Design review of a minibinder against hypoxanthine phosphoribosyltransferase

The target was hypoxanthine phosphoribosyltransferase from Bacteroidota, an enzyme of purine salvage. The site was one face of a helix, together with nearby strand and loop residues.

Target sequence: MEPRTVTLHDCDFDTYICEEEIIAHITMMGEQLDKDYADKNPLFLAVLNGSFMFAADLMKRISIASEISFIRLSSYKDMQSTGTVKEILGLSEEVKGRHVVVLEDIVDTGHTVHGLLQQLEAKEPASLEVATLLLKPDCLQHDLKIRYVAKSIPNDFVVGYGLDYNGLGRNLRDIYKIVS

Starting minibinder, 67 residues: QKRYGNLTLREVLAFVRGQLIDAGVIKRSTRFPSDDALLAAYVKYYEENPEKLDWKNKTVYDLIKAQ

In silico complex, binder last:
């Protein structure tokens, strides 16, 4: 069993959503995705680093033919500034005409995912949707349609299961909430 | 060995408990004398509040009732 309280840097965190509940939500999302994307060979586009555990567990629950790629938005920006245009163009060809599902660990304000969706839409996918492990619906600042949400949560700071505080906590099996 | 579709008993119990906490029916500190008591509380809640039965809760509710 994961500990009830963990300390990361200067903050304490209490267990909030246990691994078993997380997996229940992901399992049902996988069943929905199998149904919705049957015979479409979807491309899952996992946004690193935070989505890595979510993506791994979700893919274990996808039974249809599908593909996965990983993108790190800071690396994408660095690639543009360092002249790695060929890799960016390769991604453009990978997305065009595909049924794309973006995988995120958490959507709060929606700024990051909104910007990514605009860039991906310009690459002319056949369809484009978002699947997020966590959503903070009260924090949204954009008119976003998040089609697949594992769990909606209040506006609390959380870590674990891929989510970090200053680099730490991603490896925790449970999701923890900050103790004020 | 009870079967809950693609879910284990522990996953069902954790989901059900999370839903009752989110609905304000129980607190995080609330304890049940058995797993069956927790499942019964969940079933009772949605039988009394059928309008709140979203697709995930309907999925789990049906899996529990099929046992």
């Amino acid at each position: 069993m994961e500990p009830r309280t963990v300390t990361l840097h200067d903050c304490d965190f209490d267990t909030y959503i246990c691994e078993e509940e997380i997996i229940a939500h992901i399992t049902m999302m996988g069943e929905q995705l199998d149904k919705d994307y049957a015979d479409k060979n979807p491309l899952f586009l996992a946004v690193l680093n935070g989505s890595f555990m979510f993506a791994a567990d979700l893919m274990k629950r996808i039974s249809i033919a599908s593909e996965i790629s990983f993108i790190r938005l800071s690396s994408y920006k660095d690639m543009q500034s360092t002249g790695t245009v060929k890799e960016i163009l390769g991604l453009s060809e990978e997305v065009k005409g595909r049924h794309v599902v973006v995988l995120e660990d958490i959507v709060d304000t929606g700024h990051t995912v909104h910007g990514l969706l605009q860039q991906l839409e310009a690459k002319e996918p056949a369809s484009l949707e978002v699947a997020t492990l966590l959503l903070k619906p009260d924090c949204l600042q954009h008119d976003l349609k998040i089609r697949y949400v594992a769990k909606s949560i209040p506006n609390d700071f959380v870590v674990g299961y891929g989510l970090d505080y200053n680099g730490l906590g991603r490896n925790l099996r449970d999701i923890y909430k900050i103790v004020s | 060995q009870k079967r809950y579709g693609n879910l284990t008993l522990r996953e069902v119990l954790a989901f059900v408990r999370g839903q009752l906490i989110d609905a304000g029916v129980i607190k995080r500190s609330t304890r049940f004398p058995s797993d069956d008591a927790l499942l019964a509380a969940y079933v009772k809640y949605y039988e009394e509040n059928p309008e709140k039965l979203d697709w995930k809760n309907k999925t789990v509710y049906d899996l529990i009732k099929a046992q």

The target helix presented Glu20 and Glu21 at one end, Glu31 and Gln32 at the other, and Ile23, Ala24, His25, Thr27 and Met28 between them. The starting design, which was the first lead, met this surface mainly with its first and third helices and its opening loop. All structures and binding effects described here were computational predictions, and none was measured in a laboratory.

1. Mutating binder Thr59 to Ile left predicted affinity about the same, and the mutation was not kept. Both side chains rested against target Met28 from the third helix, so a larger, more hydrophobic residue brought no evident benefit.

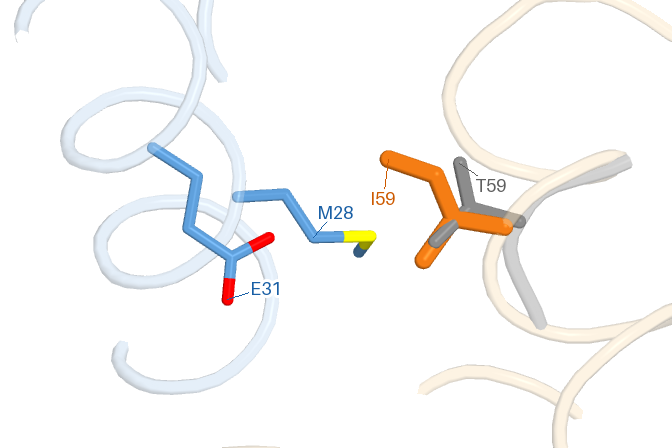
Thr59 to Ile near target Met28 and Glu31, with the old side chain in gray, the new one in orange and target residues in blue. Here and below, any dashes link polar atoms that lie close in one sampled model; the description keeps to bonds found in a majority of the models.

2. Binder Asn6 to Asp, Leu7 to Phe, Glu11 to Val and Arg28 to Lys together gave a large predicted loss. In the current lead, Asn6 hydrogen-bonded to target Glu31, Leu7 lay against target Ala24 and Thr27, Glu11 touched target Glu20 and Ile23, and Arg28 engaged target Tyr16. The mutant could not be placed reliably on the target. Repulsion from Asp6 or crowding by Phe7 was plausible, but neither was tested alone.

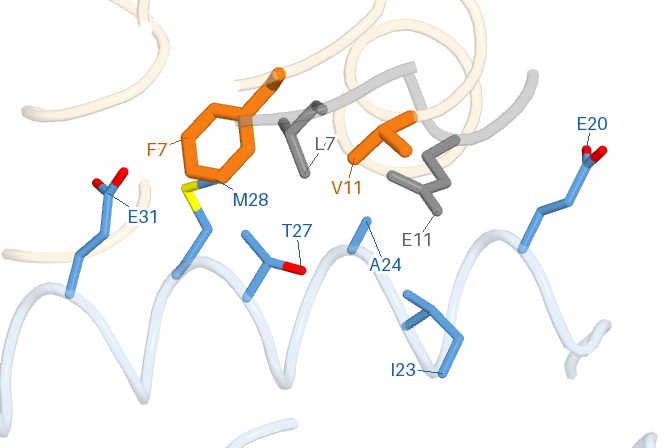
Leu7 to Phe and Glu11 to Val, with target Glu20, Ile23, Ala24 and Thr27.

3. A mutant combining binder Leu7 to Asn, Glu11 to Asp, Ala14 to Met and Phe15 to Met was expected to be a much weaker binder. The original residues formed a strip along the target helix, with Phe15 covering target Ala24, His25 and Met28. No dependable binding geometry emerged. Changing polarity and shape across this strip probably spoiled its fit, though no single mutation could be blamed.

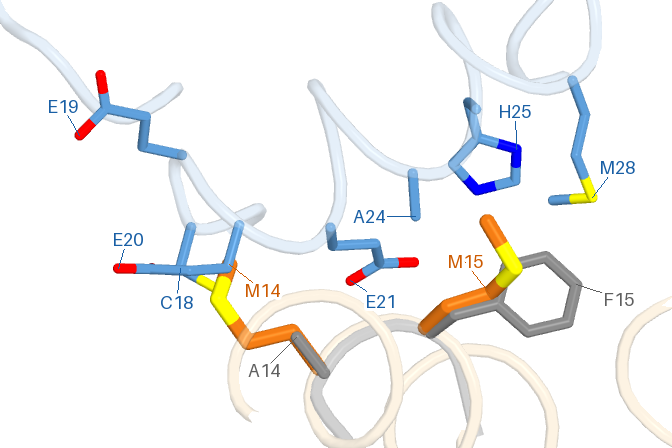
Phe15 to Met and Ala14 to Met, laid onto the earlier design's pose, near target Glu20, Glu21, Ala24, His25 and Met28.

4. With binder Asn6 to Tyr, Lys27 to Gly, Arg28 to Lys and Lys56 to Asn, predicted affinity was far lower. Lys27 had no lasting contact, but Asn6, Arg28 and Lys56 all made hydrogen bonds, the last to target His25 and the backbone of target Ala150. Disturbing these may have mattered, although the mutant's placement was too uncertain to reveal its contacts.

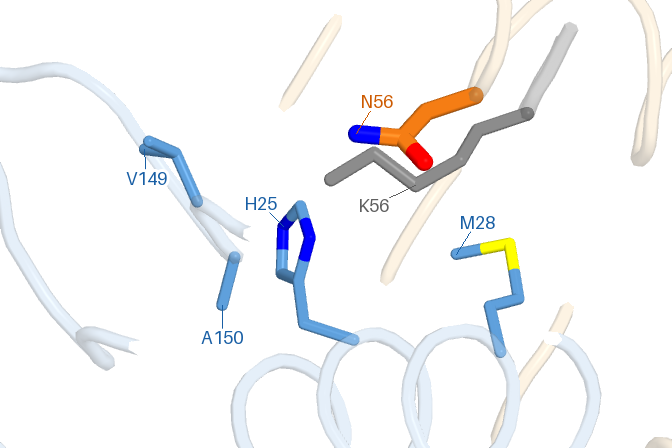
Lys56 to Asn beside target His25, Met28, Val149 and Ala150.

5. Binder Ala14 to Asn alone decreased predicted affinity sharply. The alanine, in the first helix, sat against target Glu20 and Glu21, whereas the mutant had no trustworthy docked position. A space suited to a methyl group probably could not accommodate the larger, polar amide.

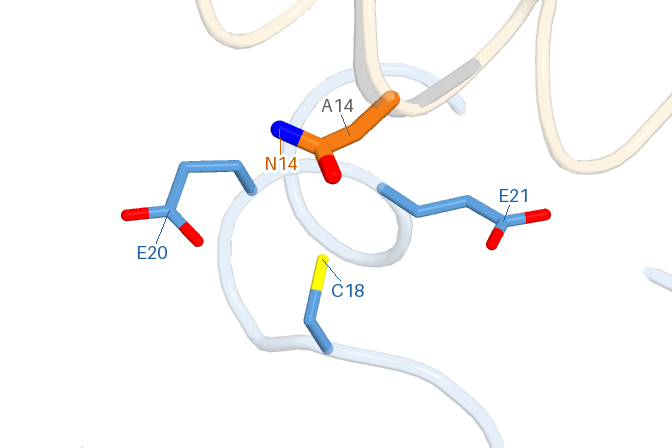
Ala14 to Asn beside target Cys18, Glu20 and Glu21.

6. Binder Leu20 to Met produced a predicted gain, and this mutant became the current lead. Neither residue at this first-helix position touched the target consistently, so the contacts did not explain the gain.

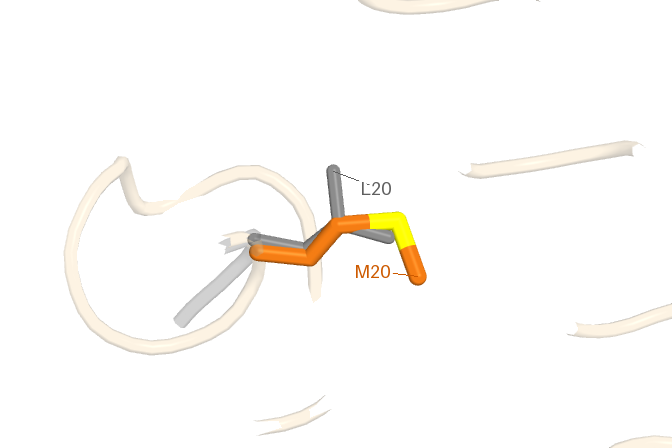
Leu20 to Met, with no target residue close enough to be drawn.

7. Binder Pro50 to Arg produced a large predicted loss. The proline, in the second helix, had no persistent target contact, yet the mutant's binding mode became uncertain. Proline restricts the backbone, so an effect on the binder's own shape was possible, but the contacts offered no explanation.

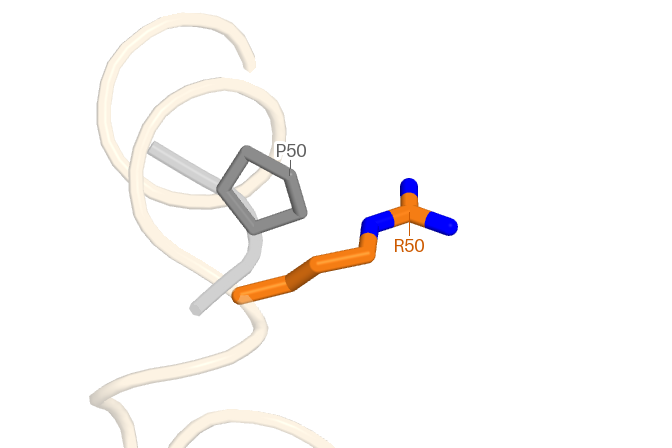
Pro50 to Arg, with no target residue within drawing range.

8. Predicted affinity was higher after binder Arg31 to Lys, which joined Met20 in the current lead. This loop position kept its positive charge and had no stable target contact before or after, leaving the cause unclear.

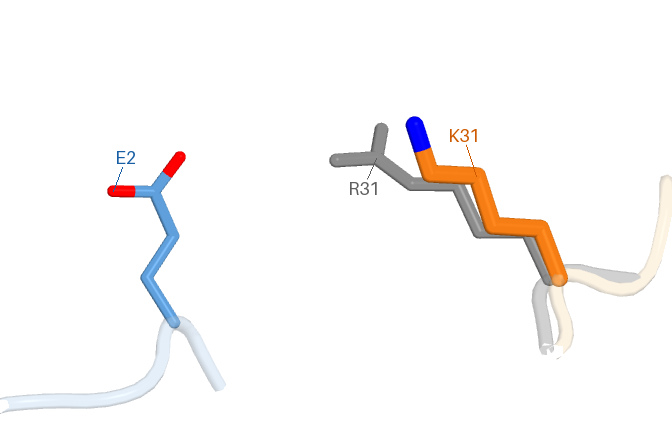
Arg31 to Lys, shown with target Glu2.

9. Binder Arg3 to Met, Ala40 to Asp, Pro50 to Arg and Lys56 to Met together increased predicted affinity, and all four were carried forward. Of these positions, only 56, in the third helix, steadily touched the target. Lysine had leaned on target Met28 and hydrogen-bonded to target His25 and the backbone of target Val149 and Ala150. Methionine instead nestled against target His25, Met28 and Met29, while binder Asn6 added packing against target Glu31. A flexible nonpolar chain may have suited this methionine-rich patch by avoiding the cost of partly burying a charge, but its contribution was not isolated. Arg50, unfavorable alone in mutant 7, was tolerated here for reasons the contacts did not show.

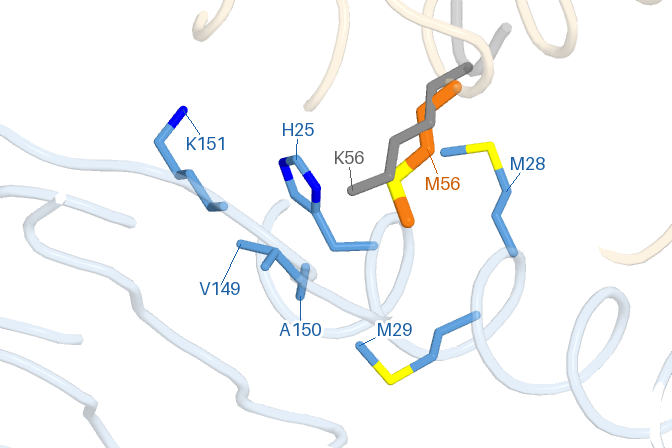
Lys56 to Met among target His25, Met28, Met29, Val149 and Ala150.

10. Binder Arg28 to Lys left predicted affinity essentially unchanged and was not adopted. The loop arginine had lain against target Tyr16 and hydrogen-bonded to its backbone, while lysine bonded to the backbone of target Thr15. The strand appeared to accept either donor, suggesting that this mutation alone did not account for the losses in mutants 2 and 4.

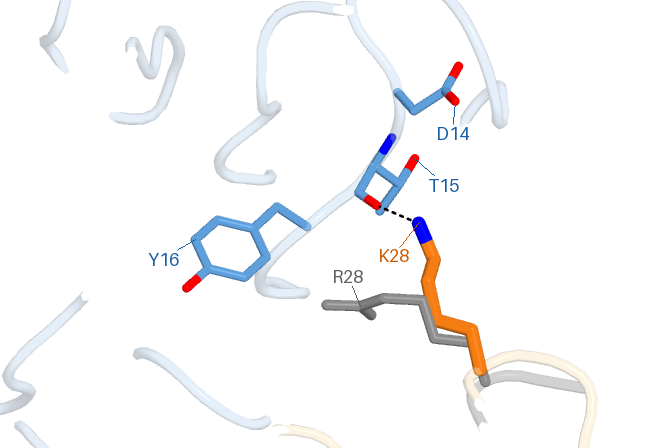
Arg28 to Lys beside target Asp14, Thr15 and Tyr16.

11. Binder Arg10 to Asn gave neither a clear predicted gain nor a loss, and the current lead stayed. A salt bridge from the first helix to target Glu20 dwindled to a glancing contact, and binder Asn6 lost its packing against target Glu31. The bridge apparently contributed little, as is common where water competes for charged groups.

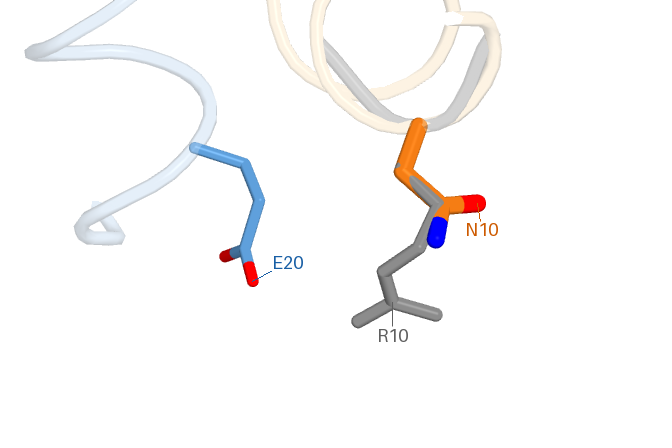
Arg10 to Asn beside target Glu20.

12. Binder Met20 to Leu, Lys31 to Arg, Met56 to Lys and Asp62 to Glu made predicted affinity much lower. Lys56 recovered its hydrogen bonds but lacked the contact with target Met29, Arg31 touched target Met1, and binder Phe15 lost contact with target Ala24. Binder positions 20 and 62 still had no regular target partner. Because three mutations reversed adopted changes, the result supported Met20, Lys31 and Met56 as a group, without separating them or excluding an effect of Glu62.

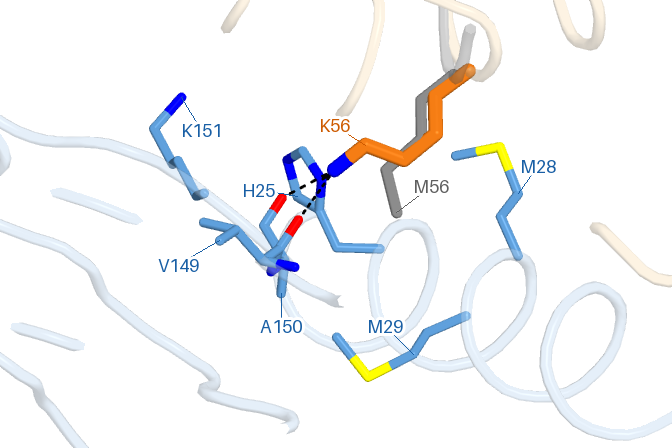
Met56 to Lys among target His25, Met28, Met29, Val149 and Ala150.

13. The mutant with binder Trp55 to Gln was expected to be a weaker binder. From the third helix, the broad indole ring had covered target Met28 and Gln32. Glutamine maintained neither contact, and binder Asn6 no longer packed against target Glu31. The loss of nonpolar surface over the target helix was the likely cause.

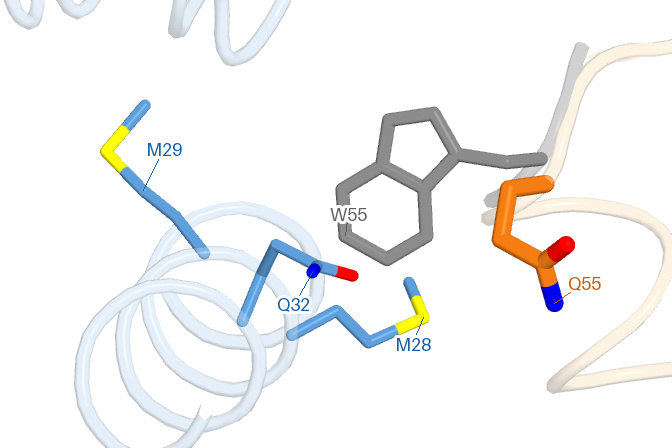
Trp55 to Gln near target Met28, Met29 and Gln32.

14. Predicted affinity decreased with binder Asn6 to Leu, Glu11 to Ala, Ser29 to Asp and Met56 to Glu. Leu6 still touched target Glu31 but lost the hydrogen bond, Ala11 met target Ala24 instead of Glu20 and Ile23, and binder position 29 remained without a steady contact. Glu56 hydrogen-bonded to target His25 and touched target Met28, but no longer reached Met29. A charge beside the methionines may have been costly, though the other mutations could equally have contributed.

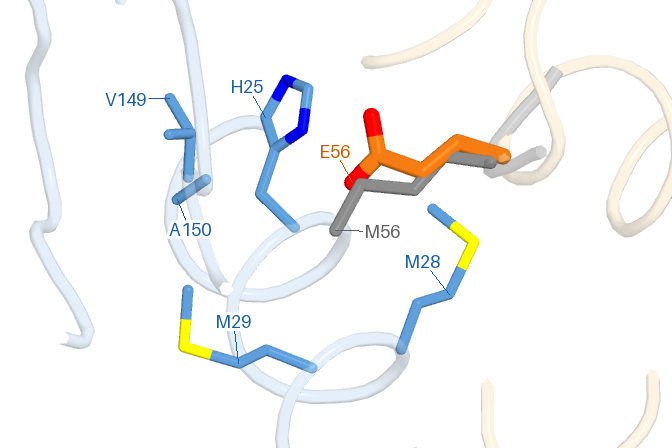
Met56 to Glu near target His25, Met28 and Met29.

15. Binder Leu7 to Ala caused a large predicted loss. Leucine had reached from the opening loop to target Ala24 and Thr27, whereas alanine only grazed target Thr27 and Met28. Binder Thr59 also lost contact with target Met28. A new backbone hydrogen bond from binder Asn6 to target Glu31 and a contact between binder Glu11 and target Ala24 did not compensate. These shifts suggested that leucine's bulk helped seat the whole binder.

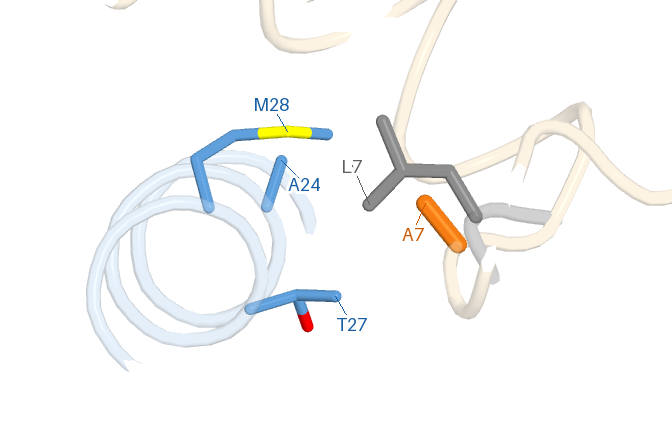
Leu7 to Ala beside target Ala24, Thr27 and Met28.

The best design was mutant 9, whose predicted affinity was far higher than that of the starting design and whose interface was modelled with confidence. It carried Arg3 to Met, Leu20 to Met, Arg31 to Lys, Ala40 to Asp, Pro50 to Arg and Lys56 to Met.

Final sequence: QKMYGNLTLREVLAFVRGQMIDAGVIKRSTKFPSDDALLDAYVKYYEENREKLDWMNKTVYDLIKAQ

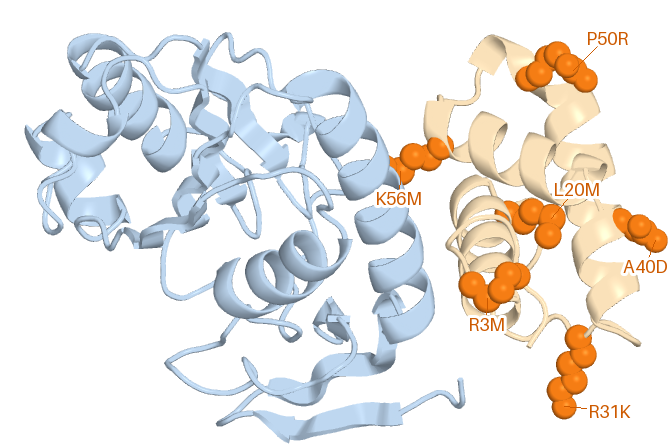
The final complex, with the target in pale blue, the binder in pale orange and side chains that differ from the start as orange spheres.

Overall, the predictions favored close nonpolar coverage of the target helix. The clearest evidence supported a leucine-sized hydrophobe at binder position 7 against target Ala24 and Thr27, a small residue at binder position 14 against target Glu20 and Glu21, and a large aromatic at binder position 55 over target Met28 and Gln32. Binder Phe15 and Met56 completed the patch around target His25 and Met28, although they were tested only in combinations. Binder Met20 and Lys31 were also favored, despite lacking steady contacts.

There was more latitude at binder positions 10, 28 and 59, where Asn, Lys and Ile respectively made little predicted difference. The predictions argued against shrinking binder Leu7, putting a larger polar residue in place of Ala14 or trading Trp55 for a smaller polar one, and more tentatively against a charged residue at binder position 56.